# A nanobody against a GxxExxY protein

The target is a GxxExxY protein from Bacteroidales.

Target sequence: MPLNEEYVQIGYDIIASAFEVRNSIGRGLREKFYEGALAYEISQKGYEVKRQVLIPAIYKGVVVEEAYKADIVVDNRVIIEVKAVGQMKENECRQLLTYLKLSDYRLGYLINFGAKLFKPGKVSETMPYKNGIYRFVNNI

Starting nanobody, numbered sequentially along the chain: EVQLVESGGGLVQAGESLRLSCAASGSDVSISVAGWYRQPPGKQREGVAAITRGGRTSYAESVKGRFAISKANAKNTVYLQMNSLRPEDTAVYYCKVHDLNGSYWGQGTQVTVSS

Predicted starting complex, target first:
């Protein structure tokens, strides 16, 4: 099913918040600084924001308690992973989509504040990811 | 404070069915992931069935095809439908529920299956 208007609005506001952080502080800081700044900007738009959220998964009748720790969860709907690296690796991108599927979250963002090009990119098989913002959708 | 209350256990004959319920009450809880576990006499607690926020399910091999986990989000209740029960299904059954704030165990309900 396609994402409804609520998801679209949250996605727009996440991207706007990421731009505010990048425009205010630029590159070169530690990942945790960007995570905190991004969480702040998103919360200022009126969303409930949680950081470092343990998200369980299921396997053969067992709940796996610490299957994934999300950097940021917005309104219990959208997962954000924050990076501050020069080049992202393929497994990092695959990992986010896998976690969306395991947790039944529909929307996730991978945001690299270390990227030279800080704008939305397209998820593709071509590595390395050069842009700073990638949107992942789990169509469920 | 979140409290879980299991119900629906009891004594049944092999081949019969039971349906367990686990109702969450207290503050506003939004069930994300839930599971049923069981502890057979003299054995360690083992996983039986689990369900995600979106309704995907998984099962232990020993119960697959016989048991079905479900939930009613509006009632904050998790269910376990147990069909074709066998004596080896005899155990205390526990539910465990997760939300974004943590996890919670129920008190347990006894299921006894006679041959």
């Amino acid at each position: 099913m396609p994402l409804n208007e609520e998801y679209v609005q949250i996605g727009y506001d996440i991207i706007a918040s990421a731009f505010e952080v990048r425009n205010s502080i630029g590159r070169g800081l530690r990942e945790k600084f960007y995570e905190g700044a991004l969480a702040y900007e998103i919360s200022q738009k009126g969303y409930e924001v949680k950081r470092q959220v343990l998200i369980p998964a299921i396997y053969k009748g067992v709940v796996v308690e610490e299957a994934y720790k999300a950097d940021i969860v917005v309104d219990n709907r959208v997962i954000i992973e924050v990076k501050a690296v020069g080049q992202m690796k393929e497994n990092e991108c695959r990992q986010l989509l896998t976690y969306l599927k395991l947790s039944d979250y529909r929307l996730g963002y991978l945001i690299n504040f270390g990227a030279k090009l800080f704008k939305p990119g397209k998820v593709s098989e071509t590595m390395p990811y050069k842009n700073g913002i990638y949107r992942f959708v789990n169509n469920i | 404070e979140v409290q879980l209350v299991e119900s629906g256990g009891g004594l049944v004959q092999a081949g019969e069915s039971l349906r367990l319920s686990c109702a969450a009450s207290g503050s506003d809880v939004s069930i994300s992931v839930a599971g049923w576990y069981r502890q057979p006499p003299g054995k360690q607690r083992e996983g039986v069935a689990a369900i995600t926020r979106g309704g995907r399910t998984s099962y232990a091999e020993s119960v697959k095809g016989r048991f079905a986990i479900s939930k009613a989000n509006a009632k904050n209740t998790v269910y376990l439908q147990m069909n074709s029960l066998r004596p080896e299904d005899t155990a205390v059954y526990y539910c465990k529920v997760h939300d974004l704030n943590g996890s919670y165990w129920g008190q347990g309900t006894q299921v006894t299956v006679s041959s």

Every structure and binding effect here is a computer prediction, presumably a sensible estimate, and none has been measured.

## Along CDR2

What happens when two of the binder's CDR2 residues become asparagine, in R53N+S58N? Predicted affinity decreases sharply, and the starting design stays. The original Arg53 hydrogen-bonds to the backbone of the target's Asn76 and lies against its Asp104 and Tyr105, while Ser58 touches the target's Ile58 and bonds to its Gly61 backbone. The mutant cannot be placed reliably on the target, and we cannot tell which mutation is responsible.

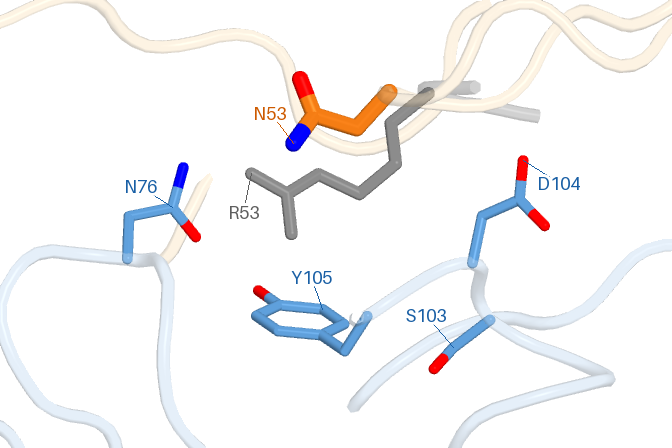
R53N near the target's Asn76, Asp104 and Tyr105, with the old side chain in gray, the new one in orange and target residues in blue. Dashes in these pictures mark polar contacts in a single prediction; the discussion ignores those that don't recur across predictions.

How about removing a hydroxyl from CDR2 with Y59F? Predicted affinity is essentially unchanged, and the mutation is not kept. Either ring only grazes the target's Lys60 and Gly61, so the hydroxyl seems to do little here. Elsewhere, the binder's Tyr37 and His98 gain packing against the target's Val62 and Glu65, to no evident effect.

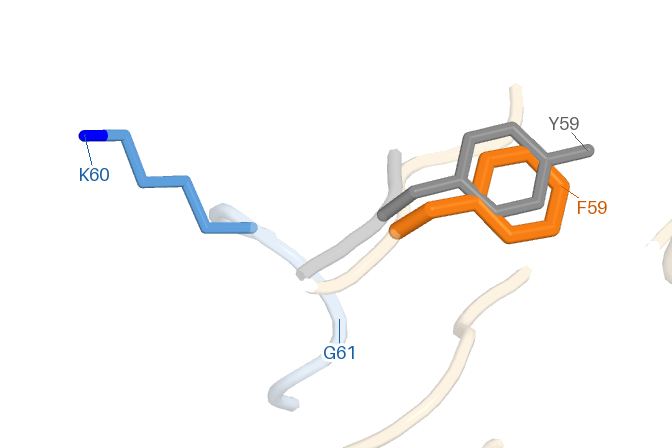
Y59F beside the target's Lys60 and Gly61.

What does T52I, a polar-to-hydrophobic swap in CDR2, do? It is predicted to diminish binding and is dropped. The binder's Thr52 rests on the target's Ile58 and hydrogen-bonds to its Asp104. Isoleucine touches both but cannot make the bond, which suggests that this position needs a polar group.

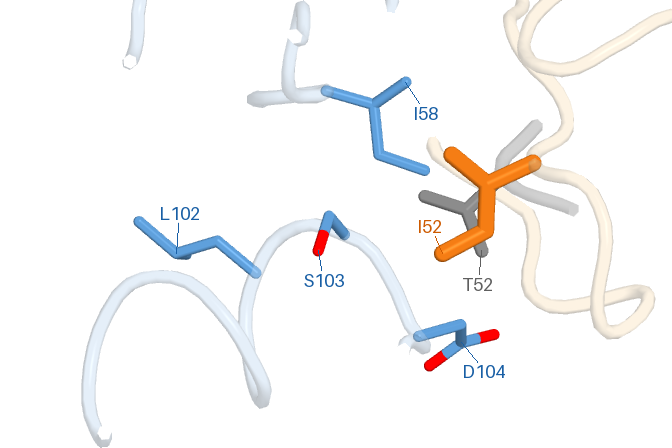
T52I among the target's Ile58, Leu102, Ser103 and Asp104.

## CDR1 and the region around the target's Asn76

Does adding a small side chain to CDR1 with G35S matter? In silico it makes no real difference, so Gly35 stays. Glycine and serine both just brush the target's Val63. Other contacts shift: the binder's Ser30 and Arg53 gain hydrogen bonds to the target's Asn76 and Val33 reaches its Ile58, while the binder's Ala50 loses touch with its Gly61.

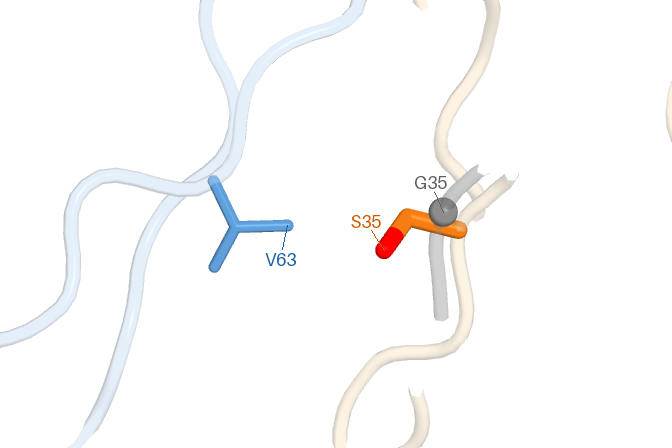
G35S near the target's Val63.

And if D28T takes a negative charge out of CDR1? Predicted binding holds level, and we keep the starting design. Neither side chain makes lasting contact with the target, which probably explains the indifference. The binder's Arg53 adds hydrogen bonds to the target's Asn76 and Tyr105, and Ser58 meets its Lys60, so extra contacts alone are no guarantee of a gain.

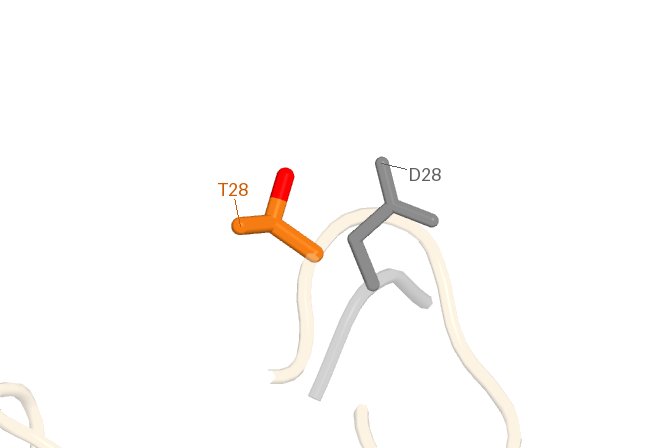
D28T, with no target residue close enough to be drawn.

What follows when R53Y puts an aromatic ring at that CDR2 position? The mutant underperforms in silico and is set aside. Arginine reaches the target's Asn76 backbone while lying along its Asp104 and Tyr105, whereas with tyrosine no dependable binding arrangement emerges. A rigid, neutral ring is plausibly a poor substitute for a flexible, positive chain next to an aspartate.

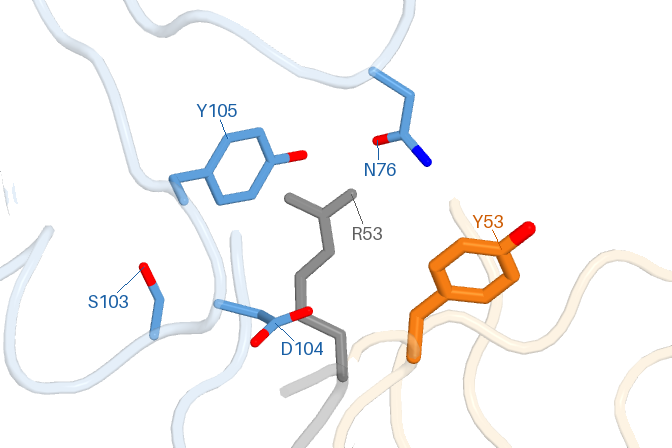
R53Y near the target's Asn76, Asp104 and Tyr105.

How does a larger side chain in CDR1, A34V, fare? It is predicted to boost binding, and this mutant becomes the best design so far. Direct contacts don't explain why, since valine, like alanine, hardly reaches the target's Val63. The binder's Arg53 gains a hydrogen bond to the target's Tyr105, and His98 in CDR3 trades its bond to the target's Glu65 for packing. Valine may steady the nanobody's own fold, but that is conjecture.

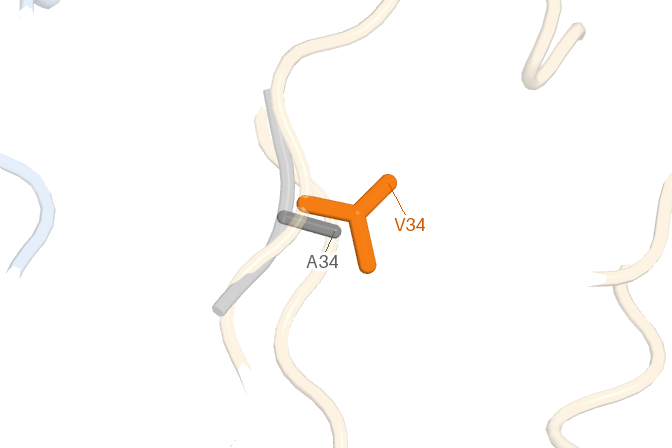
A34V, with no target residue near enough to appear.

## CDR2 positions 59 and 56

What does Y59F do with Val34 in place? Predicted affinity again stays about the same, and the mutation is not adopted. Phenylalanine skims the target's Lys60 and Gly61 just as tyrosine does.

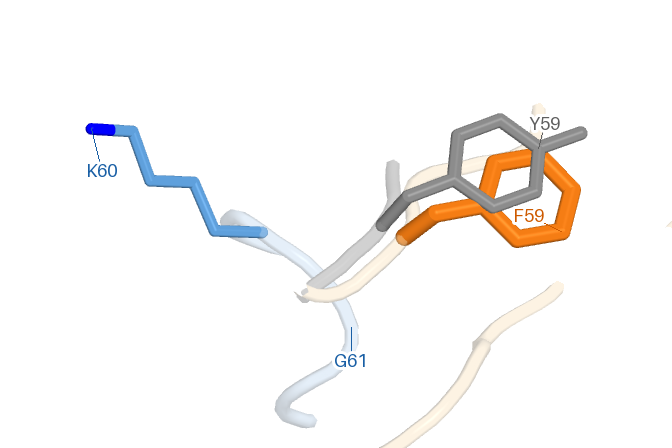
Y59F next to the target's Lys60 and Gly61.

What if CDR2's other arginine becomes aromatic, in R56Y? This is predicted to diminish binding severely, so Arg56 stays. That arginine forms a salt bridge with the target's Asp104, leans on its Leu102, and hydrogen-bonds to the backbone of its Lys101 and Leu102, at the end of a helix. Exposed carbonyls at a helix end generally suit a positive hydrogen-bond donor. Tyrosine merely rests against the target's Asp104 and Ile140, and the binder's Arg53 also loses its packing on Asp104.

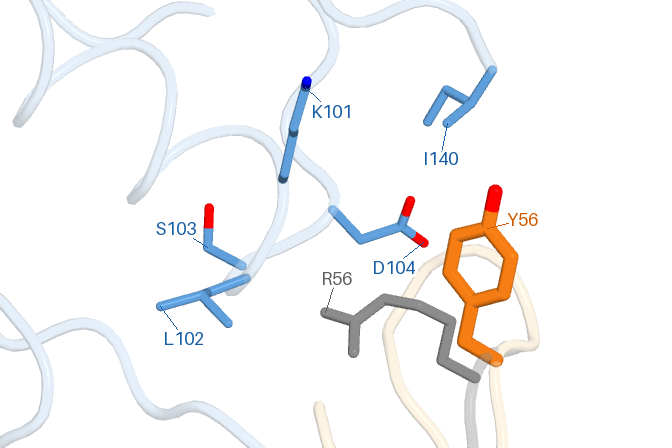
R56Y with the target's Lys101, Leu102, Asp104 and Ile140.

And with a neutral amide there, R56Q? Predicted affinity decreases, though less than with tyrosine, and the mutation is discarded. Glutamine hydrogen-bonds to the target's Lys101 backbone and Asp104, but the salt bridge and the Leu102 contacts are gone. The binder's Ser58 also loses a bond to the target's Lys60 backbone. Hydrogen bonding apparently does part of this job, with arginine's charge and reach supplying the rest.

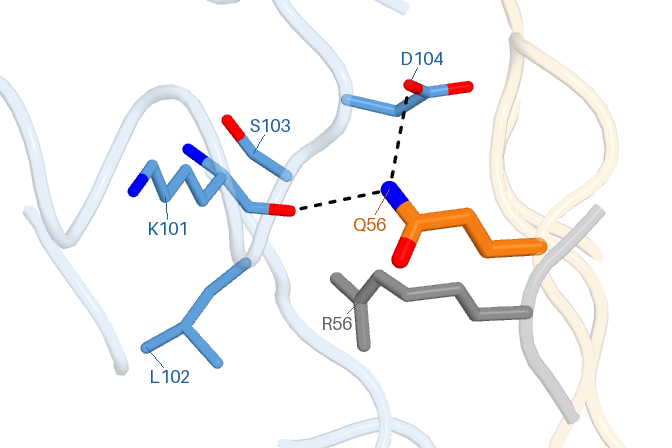
R56Q with the target's Lys101, Leu102 and Asp104.

## Where CDR1 and CDR2 meet the target's loops

What comes of I31T in CDR1? The mutant outperforms the best design so far in silico and takes its place. Where the binder's Ile31 simply presses against the target's Asn76, threonine hydrogen-bonds to it, and the binder's Arg53 gains a bond to the same residue. A hydroxyl is likely a better partner for that polar amide than a hydrocarbon is.

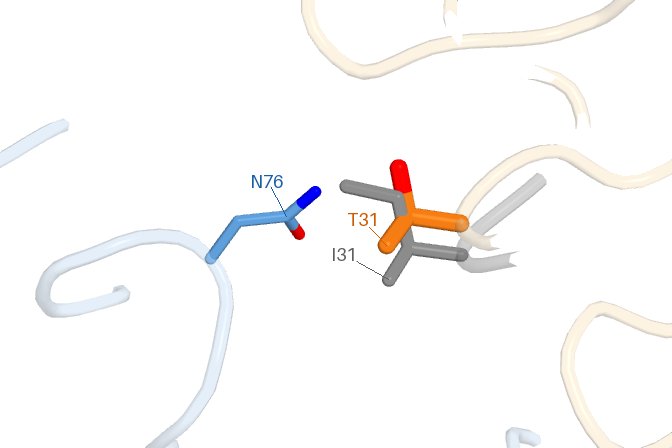
I31T beside the target's Asn76.

How does the CDR2 pair T52Q+Y59F do? Predicted affinity increases, and both mutations are carried forward. The binder's Gln52 gives up threonine's contact with the target's Ile58 and its bond to Asp104. Instead it bridges the backbones of the target's Pro56 and Leu102 and lies against Ser103 and Asp104. The backbones of the binder's Gly55 and Arg56 now bond to Asp104, and Arg56 settles against Leu102, while Phe59 remains peripheral.

Since Y59F alone changes little in earlier designs, the longer polar reach of glutamine is the likelier cause, although T52Q is never tested by itself.

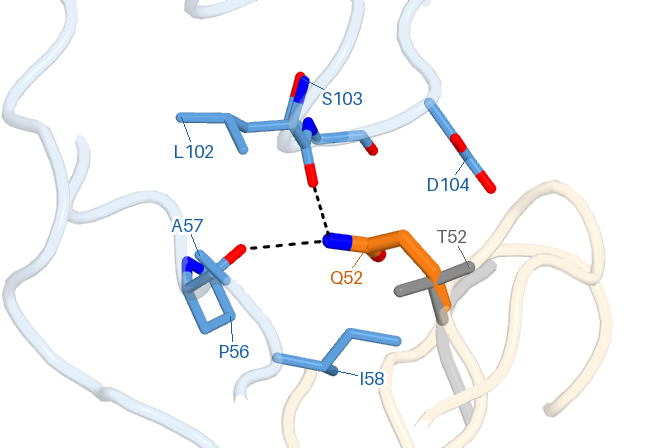
T52Q among the target's Pro56, Ile58, Leu102, Ser103 and Asp104.

## The target's strands from Ile58 to Val63

What is the effect of S58I in the binder's CDR2? The mutant underperforms by a wide margin in silico and is dropped. Serine sits against the target's Ile58 and hydrogen-bonds to the backbone of its Lys60 and Gly61, in the turn between two strands. With isoleucine, the prediction finds no convincing complex. A small hydroxyl-bearing residue seems to suit this turn, which would also fit the earlier double mutant containing S58N.

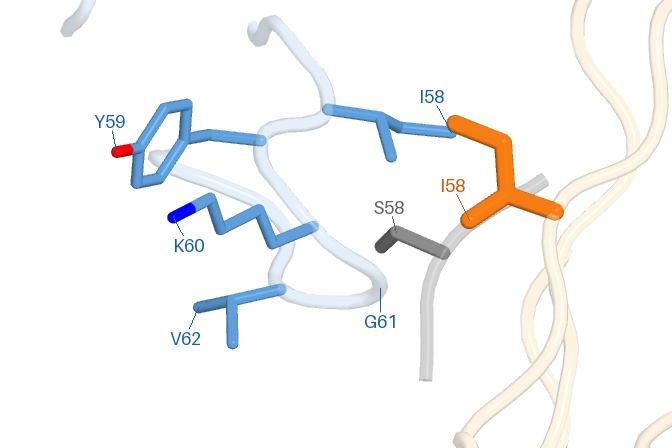
The binder's S58I near the target's Ile58, Lys60 and Gly61.

What about making a hydrophobic CDR2 residue polar, with I51N? It is predicted to diminish binding, so Ile51 is retained. Both side chains lie only at the fringe of the target's Ile58, so the effect is probably indirect, perhaps through the loop's internal support. The binder's Gly55 loses its bond to the target's Asp104 and Arg56 its packing on Leu102. Meanwhile its Gln52 and His98 newly touch the target's Ile58 and Pro56.

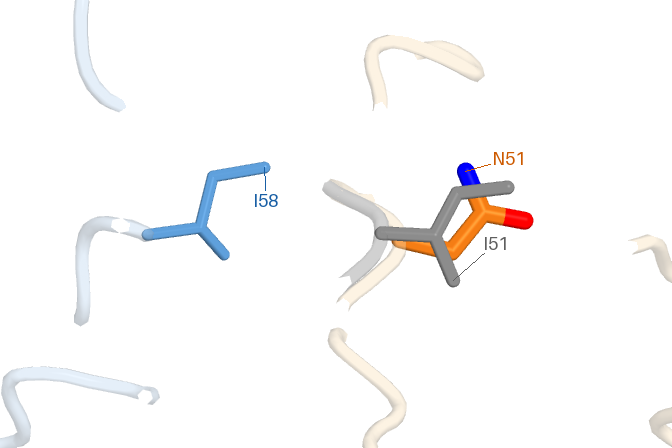
I51N near the target's Ile58.

Where does A50P+F59M, at the two ends of CDR2, lead? Predicted affinity falls steeply, and neither mutation is kept. Proline preserves alanine's contacts with the target's Ile58 and Gly61 and adds Val63, while methionine loses even phenylalanine's faint contact. The binder's framework residues Tyr37 and Val48 lose their hydrogen bonds to the backbone of the target's Val63 and Gly61, and Gln52 loses its bond to the target's Pro56. Proline can distort a strand and might do so here, but the two mutations cannot be separated.

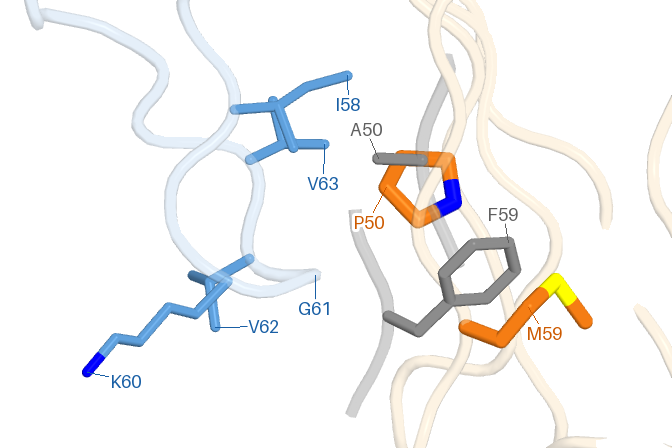
A50P+F59M with the target's Ile58, Lys60, Gly61 and Val63.

## CDR2 beside the target's Asn76 and Tyr105

How does glutamine perform at the binder's position 53, in R53Q? It is predicted to diminish binding greatly, and the best design so far stands. By now Arg53 hydrogen-bonds to the target's Tyr105 and to both the backbone and side chain of Asn76, and it packs against Asp104 and Tyr105. Glutamine still touches Tyr105 and finds the target's Ser103 backbone, but lets go of Asn76. It is probably too short to span the site, and it lacks the charge.

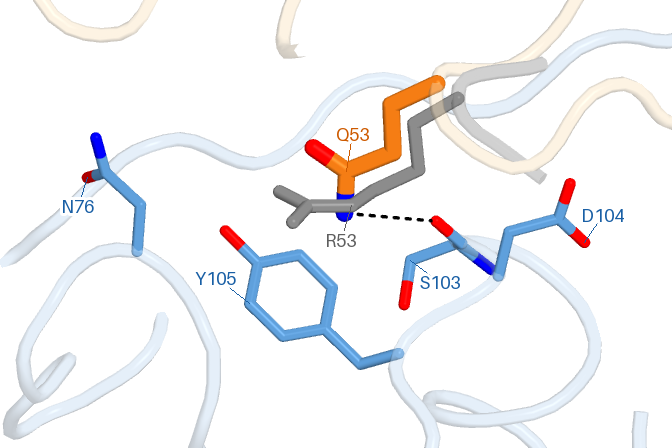
R53Q with the target's Asn76, Ser103, Asp104 and Tyr105.

What of two conservative CDR2 swaps together, R53K+T57S? The mutant underperforms in silico, less severely than R53Q, and is not adopted. Lysine keeps the bonds to the target's Asn76 and the packing on Tyr105, but loses the Tyr105 hydrogen bond and the Asp104 contact. Serine, like threonine, is only marginally near the target's Ile58. The binder's Gly55 and Arg56 also lose their backbone bonds to Asp104. Arginine's broad, multi-donor tip may matter beyond its charge, though T57S could share the blame.

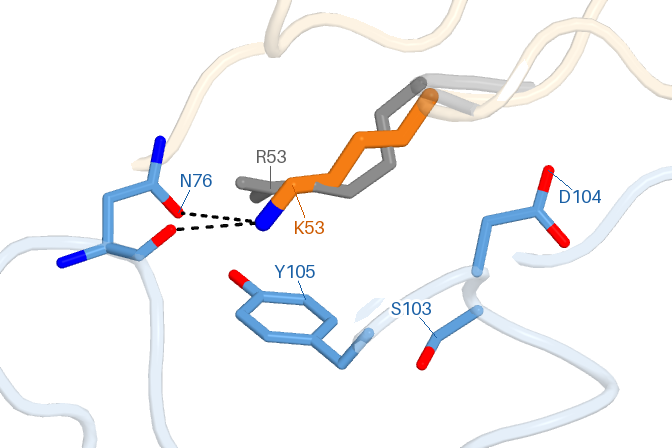
R53K with the target's Asn76, Asp104 and Tyr105.

## The whole interface

The best design overall carries I31T+A34V+T52Q+Y59F. It far outperforms the starting design in silico, with moderate confidence in the modelled interface.

Its sequence: EVQLVESGGGLVQAGESLRLSCAASGSDVSTSVVGWYRQPPGKQREGVAAIQRGGRTSFAESVKGRFAISKANAKNTVYLQMNSLRPEDTAVYYCKVHDLNGSYWGQGTQVTVSS

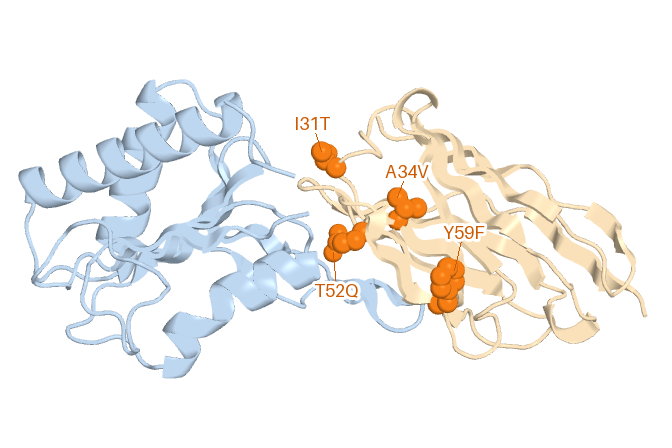
The whole final complex, with the target in pale blue, the binder in pale orange and the side chains that differ from the start as orange spheres.

What, then, does this target want? The predictions favor a polar, positively charged CDR2 around the target's Asp104. The binder's Arg56 pairs with that aspartate and the neighbouring helix end, and Arg53 spans the target's Asn76 and Tyr105. They also favor hydrogen-bonding side chains nearby: threonine at 31 for the target's Asn76, glutamine at 52 (tested only alongside Phe59), and serine at 58 for the target's Lys60–Gly61 turn.

Along the target's strands, the modelled interface relies on hydrogen bonds from the binder's Tyr37, Val48 and Ala60 to the target's backbone, with Val33 and Ala50 providing compact packing. In CDR3, Lys96 pairs with the target's Glu65, while His98 and Leu100 add packing. Of these, only Ala50 is ever mutated. Just behind the contact surface, the predictions favor hydrophobic Val34 and Ile51, and they are indifferent to the single swaps tried at 28, 35 and 59.

They disfavor replacing either arginine, putting isoleucine at 52 or 58, putting asparagine at 51, and combining proline at 50 with methionine at 59.